# Editing a minibinder against a DUF306 domain-containing protein

The binder covers a stretch of β-strands and neighboring loops on a DUF306 domain-containing protein, a surface that mixes aromatic rings with charged and polar side chains. None of these binders has been made or tested, so every structure and outcome is computed.

Target: MKPSLALFASAALILGGCASQETTLETEQAYQVDWVGAQPTMDYSHISLTFDGQGRAFGNGGCNHWFASYTLQDDLLQFGAIGSTRRLCAAEIMEQERRFLALLQSVQHWDISPSDELRLWPAEGKPLRLVPEHD

Starting 85-residue minibinder: PPLPPAEQERVARIMVRFRARMEELIAREEEAMRAAGGGDSEADQNELDDRIFAKGMALYRQFANANGPPASEALLPLFGEILNQ

The two are predicted to dock like this:
């Protein structure tokens, strides 16, 4: 009678995956917006966003300051009605600002790209793409 | 739905206090700009607006954090109104 006891020690390779600590939505961090959907931001403009961690977001839309409430649960992100100042700038800056604020108002979720960009996604179409502002 | 009368009065007092603080802030920044000899150019007005926004946002967040809803919800459109007056 043949011995049938094959001991398969399955080494469960427990790669202790440290939870990624380098890639999440950061509060009290100014982000610069590098893409508004399919279009990169103009080199001489500055679009920014900061989350305060307390349900308020704010920044610059290229010309005007903007601010809104937000809600954040896991990857779900929604902005309330967006307020802004009413300064007039060059038409192309104002058009970029309008597209930015419109896209921002339509955001429904966020993620982190493979290249560590923060992405804010509408229901359909291309996202806002942001990187942290550093020196 | 309408708030209870006592809560309406609490929110109104908070809004009055916030407006007063914002008006003082704006006046101080305007005076500081004048005292430095500026205020007439587009660049000076943009700098003044930037300083008012930065300090005003900090003040708004302080009031919103201290009071919570419904006051924090009422303060946001008031902040926008004050910035654009």
């Amino acid at each position: 009678m043949k011995p049938s006891l094959a001991l398969f020690a399955s080494a469960a390779l427990i790669l202790g995956g440290c939870a990624s600590q380098e890639t999440t939505l950061e509060t009290e961090q100014a982000y610069q917006v590098d893409w508004v959907g399919a279009q990169p931001t103009m080199d001489y403009s500055h679009i920014s966003l900061t989350f305060d961690g307390q349900g308020r977001a704010f920044g610059n839309g290229g010309c005007n300051h903007w601010f809104a409430s937000y809600t954040l649960q896991d990857d779900l992100l929604q902005f309330g009605a967006i307020g802004s100042t009413r300064r007039l700038c060059a038409a192309e800056i104002m058009e970029q600002e309008r597209r930015f604020l419109a896209l921002l108002q339509s955001v429904q979720h966020w993620d982190i790209s493979p290249s560590d960009e923060l992405r804010l996604w509408p229901a359909e179409g291309k996202p806002l793409r942001l990187v942290p502002e550093h020196d | 739905p309408p708030l209870p009368p006592a809560e309406q009065e609490r929110v109104a007092r908070i809004m009055v206090r916030f407006r007063a603080r914002m008006e003082e802030l704006i006046a101080r920044e305007e005076e500081a700009m004048r005292a430095a000899g500026g205020g007439d150019s587009e660049a000076d007005q943009n700098e003044l607006d930037d300083r008012i926004f930065a300090k005003g946002m900090a003040l708004y967040r302080q009031f919103a954090n201290a009071n919570g809803p419904p006051a924090s919800e009422a303060l946001l459109p008031l902040f926008g109104e004050i910035l654009n007056q």

The binder faces this surface with helices 2 and 3. Each trial edits the incumbent, the best design so far, and is compared with it.

## Trial 1: Phe53Trp

What does a larger ring do in helix 2?

Prediction: Phe53Trp scores far below the incumbent. Tryptophan keeps phenylalanine's packing against target Phe58, His65 and Phe67 and adds a hydrogen bond to His65. But binder Asn46 loses its hydrogen bond to target Arg87, and binder Arg61 its salt bridge to target Asp52, suggesting that the bulk unsettles the interface.

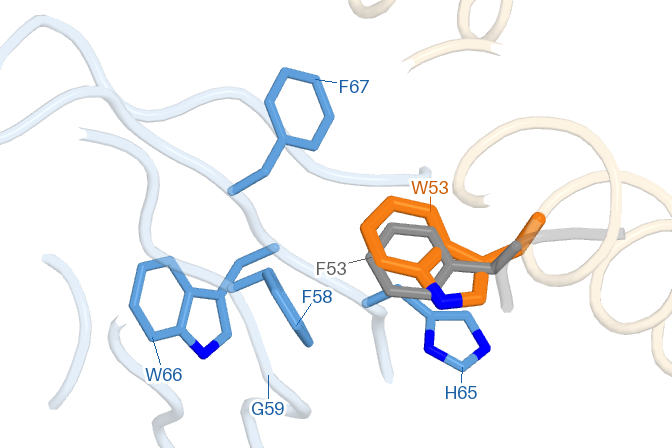
Phe53Trp near target Phe58, His65 and Phe67, with the old side chain gray, the new one orange and target residues blue. These views use one predicted model apiece and draw its polar contacts as dashes; the text follows the consensus of the predictions, so the two can differ.

## Trial 2: Leu83Glu

What about a charge in helix 3?

Prediction: Leu83Glu is predicted to destabilize the complex greatly. Leucine packs against target Phe67 and Thr85, whereas glutamate only grazes Thr85. Neighboring binder Asn84 also loses its hydrogen bonds to the target backbone.

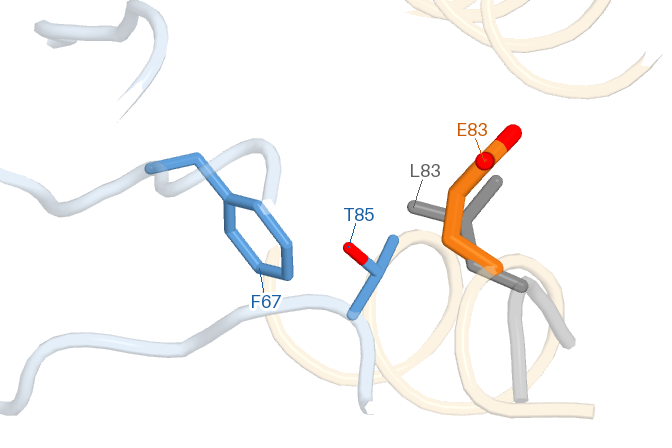
Leu83Glu with target Phe67 and Thr85.

## Trial 3: Tyr60Phe

Does this helix 2 hydroxyl matter?

Prediction: Tyr60Phe scores about level with the incumbent, which stays. Both rings rest against target Arg56, so the hydroxyl seems dispensable, although binder Phe53 slips off target Phe67.

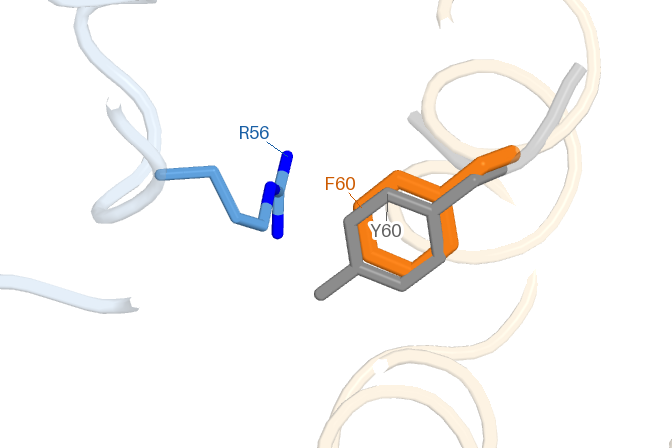
Tyr60Phe with target Arg56.

## Trial 4: Tyr60Leu

And if leucine replaces the whole ring?

Prediction: Tyr60Leu is superior by the score and is carried forward. Leucine has much less contact with target Arg56 than tyrosine has, so the contacts do not explain the gain. Leucine's preference for helices may contribute.

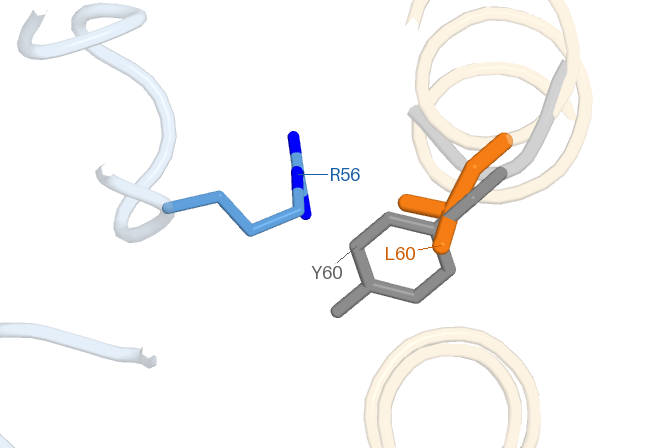
Tyr60Leu with target Arg56.

## Trial 5: Leu83Ala

How does a small nonpolar side chain fare here?

Prediction: With Leu83Ala, computed binding goes down sharply. The incumbent's leucine lies against target Thr85, while alanine makes no lasting target contact. Being nonpolar is apparently insufficient without reach.

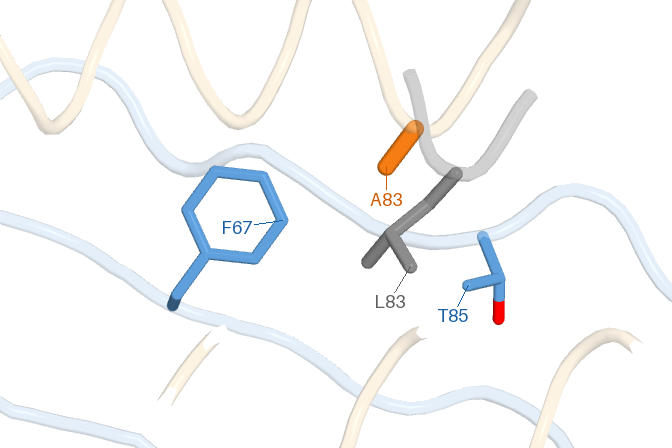
Leu83Ala with target Phe67 and Thr85.

## Trial 6: Phe53Met

What happens when a flexible chain replaces this ring?

Prediction: Phe53Met is far inferior by the score. Methionine retains target His65 but gives up Phe58 and Phe67, and binder Arg61 parts from target Asp52. A flexible chain probably cannot reproduce the ring's broad face.

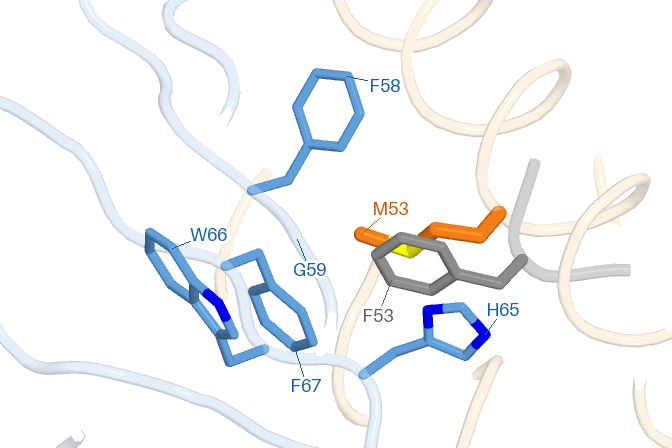
Phe53Met with target Phe58, His65 and Phe67.

## Trial 7: Glu42Tyr

What does an aromatic do early in helix 2?

Prediction: Glu42Tyr is predicted to be harmless but no improvement, and is not kept. Glutamate only brushes target Leu88 and tyrosine finds no steady partner, as befits a peripheral position.

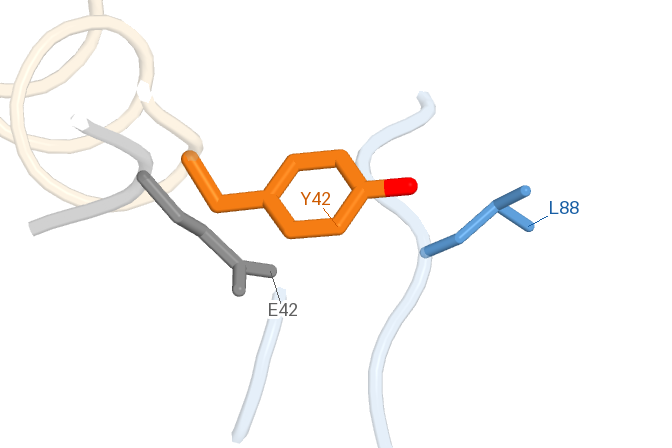
Glu42Tyr with target Leu88.

## Trial 8: Asn84Asp

Amide or acid at the end of helix 3?

Prediction: Asn84Asp scores below the incumbent. Asparagine hydrogen-bonds to the backbone of target Ser84 and Arg86 and packs against Arg86. Aspartate trades this for a salt bridge with Arg86, which apparently cannot compensate. Unlike the amide, a carboxylate cannot donate hydrogen bonds.

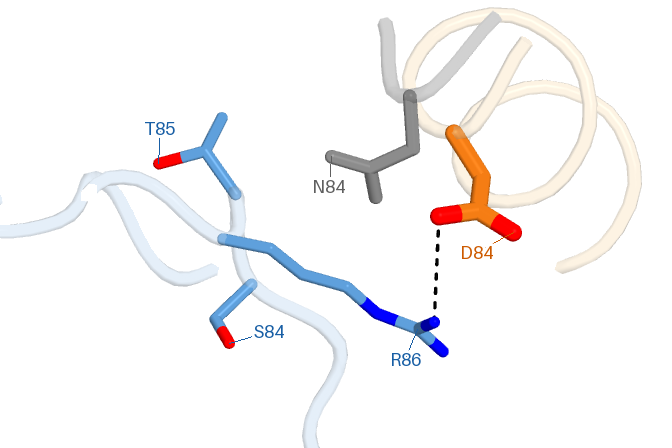
Asn84Asp with target Ser84, Thr85 and Arg86.

## Trial 9: Leu76Lys

What follows from a positive charge midway along helix 3?

Prediction: Leu76Lys is predicted to be harmful. Leucine sits against target Phe67, Ala68 and Ser69. Lysine holds no steady target contact and the binder docks differently, perhaps because burying a charge on that patch is costly.

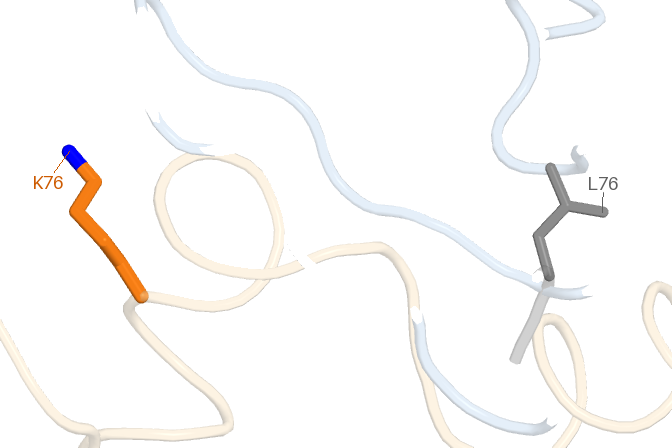
Leu76Lys, with the old binder overlaid on the new pose and no target residue near enough to draw.

## Trial 10: Leu83Asp

How does an acid of roughly leucine's shape fare?

Prediction: Leu83Asp scores far below the incumbent. Leucine packs against target Thr85, but with aspartate no reliable binding arrangement emerges, so its contacts cannot be interpreted.

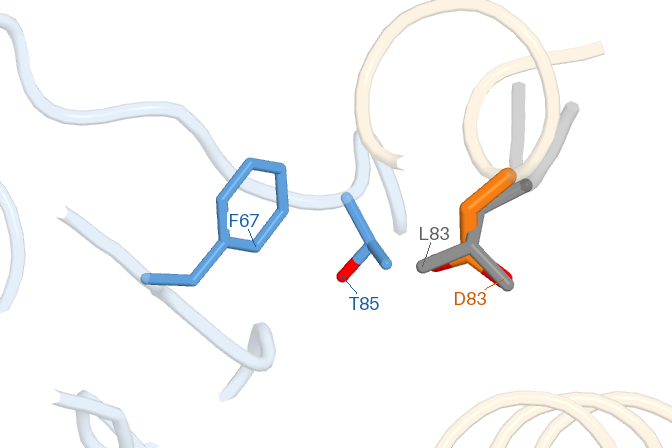
Leu83Asp with target Phe67 and Thr85.

## Trial 11: Leu83Gln

And a polar side chain without charge?

Prediction: Leu83Gln is predicted to destabilize the complex severely. Leucine's packing on target Thr85 dwindles to a light touch, and binder Met57 leaves target Phe67. Together, the variants here suggest a need for both bulk and nonpolar character.

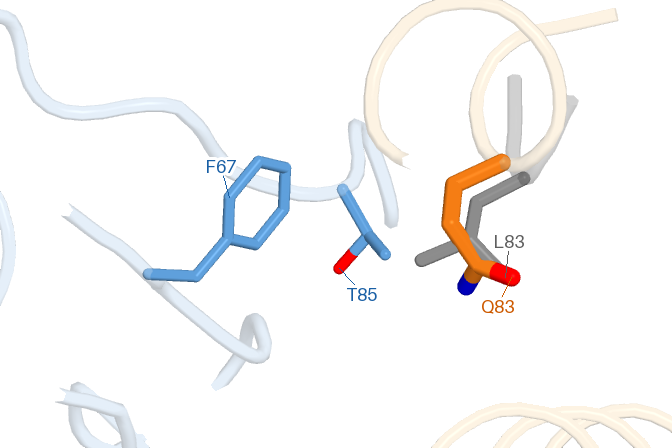
Leu83Gln with target Phe67 and Thr85.

## Trial 12: Asp49Glu

What does lengthening this helix 2 acid do?

Prediction: With Asp49Glu, computed binding goes up, making this the new incumbent. Aspartate only skims target His65 and Arg87 in the previous incumbent. Glutamate forms a salt bridge with Arg87 and packs against target Thr85, so the extra methylene probably supplies useful reach.

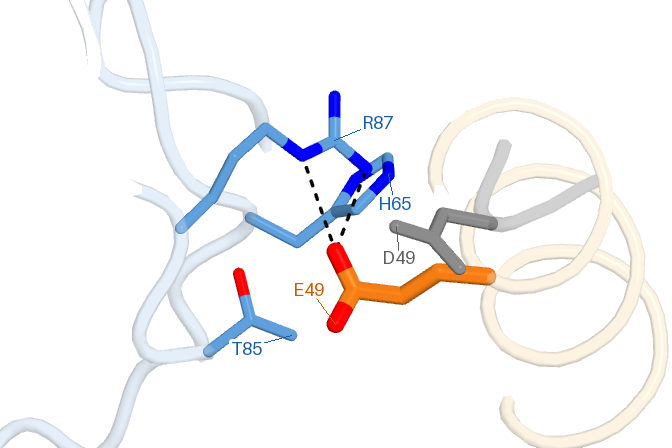
Asp49Glu with target His65, Thr85 and Arg87.

## Trial 13: Phe53His

How does a smaller, polar ring compare?

Prediction: Phe53His is predicted to be very harmful. Histidine keeps phenylalanine's contacts with target His65 and Phe67 and adds Thr85. However, binder Asn46 and Glu49 trade their hydrogen bond and salt bridge with target Arg87 for bonds to the nearby target backbone, seemingly a poor exchange.

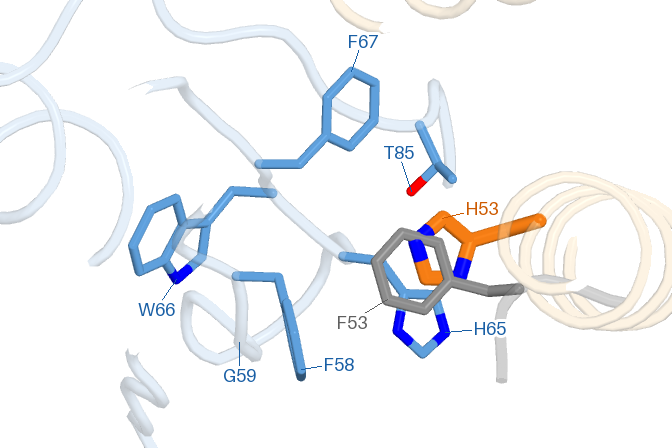
Phe53His with target His65, Phe67 and Thr85.

## Trial 14: Ser72Ala

What comes of removing a hydroxyl from helix 3?

Prediction: Ser72Ala scores above the incumbent and is carried forward. Serine has no steady target contact, and alanine merely grazes target Arg56. That explains little, though alanine may steady the helix.

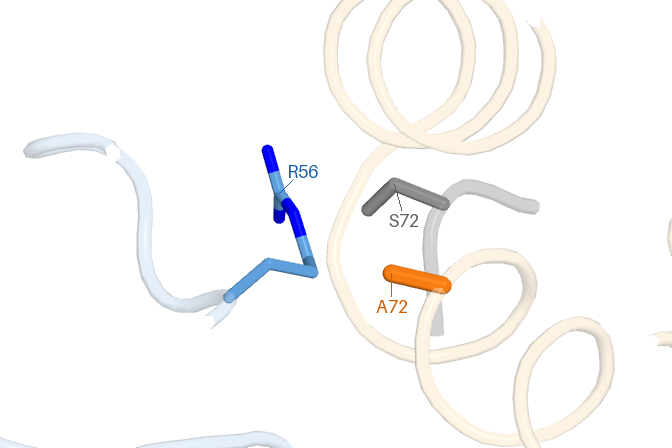
Ser72Ala with target Arg56.

## Trial 15: Asp50Glu

What does lengthening the neighboring helix 2 acid at position 50 do?

Prediction: Asp50Glu sends computed binding far down. Aspartate hydrogen-bonds to target His65 and forms a salt bridge with Arg87, whereas glutamate hardly meets His65 and loses the bridge. Binder Asn46 also loses contacts with Arg87, and added packing elsewhere does not compensate. This site seems to require the shorter acid.

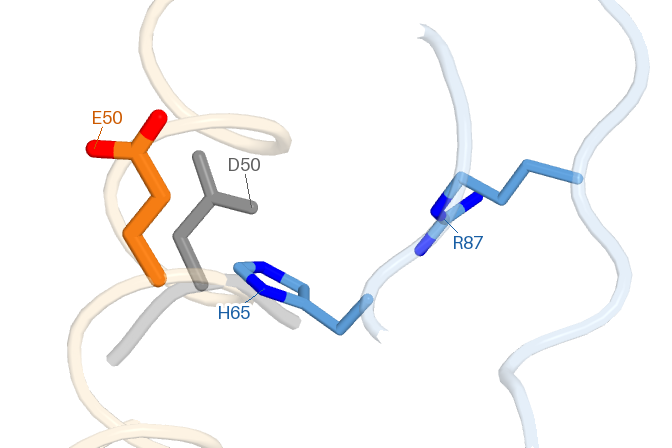
Asp50Glu with target His65 and Arg87.

## Trial 16: Phe53Ile

What about a branched aliphatic side chain?

Prediction: Phe53Ile is far inferior by the score. Phenylalanine packs against target His65 and Phe67, while isoleucine yields no dependable docking. Across the variants, this site appears to suit a flat, nonpolar ring of phenylalanine's size.

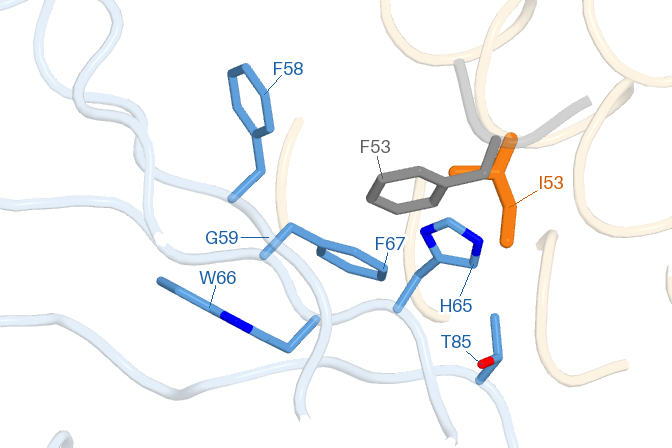
Phe53Ile with target Phe58, His65 and Phe67.

## The final design

The best design carries Asp49Glu + Tyr60Leu + Ser72Ala. It scores far above the start, and its interface is predicted with confidence.

Final sequence: PPLPPAEQERVARIMVRFRARMEELIAREEEAMRAAGGGDSEADQNELEDRIFAKGMALLRQFANANGPPAAEALLPLFGEILNQ

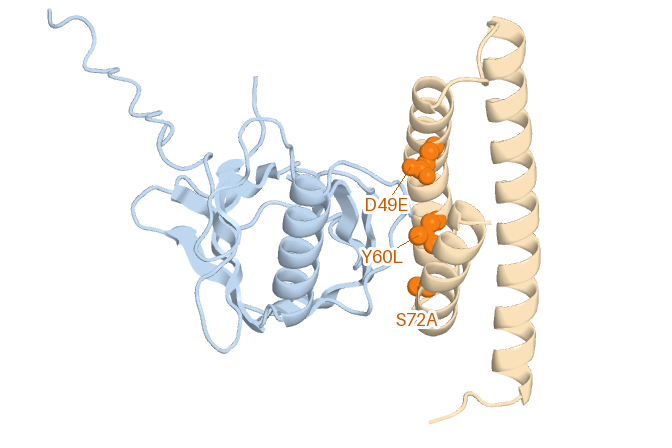
The whole final complex, with the target pale blue, the binder pale orange and the changed side chains as orange spheres.

## What this target wants

The predictions favor nonpolar cover over the target's strands. Binder Phe53 meets target His65 and Phe67, binder Leu76 and Phe79 also cover Phe67, and binder Met57 lies on target Phe58. They also favor leucine at binder position 83, although it is not among the final model's main contacts.

Around that core, they favor polar groups of the right length. Target Arg87 takes salt bridges from the binder's longer Glu49 and shorter Asp50, plus hydrogen bonds from its Asn46. Binder Asn84 offers a neutral amide to the target backbone. Binder Arg61 pairs with target Glu28 and Asp52, and binder Asn65 with target Arg56, though neither position is varied here. Binder Leu60 and Ala72 are preferred despite little direct contact.

The predictions argue against replacing binder Phe53, shrinking Leu83 or making it polar, charging positions 76 or 84, and lengthening Asp50. A new hydrogen bond or salt bridge can come with a lower score when existing contacts give way.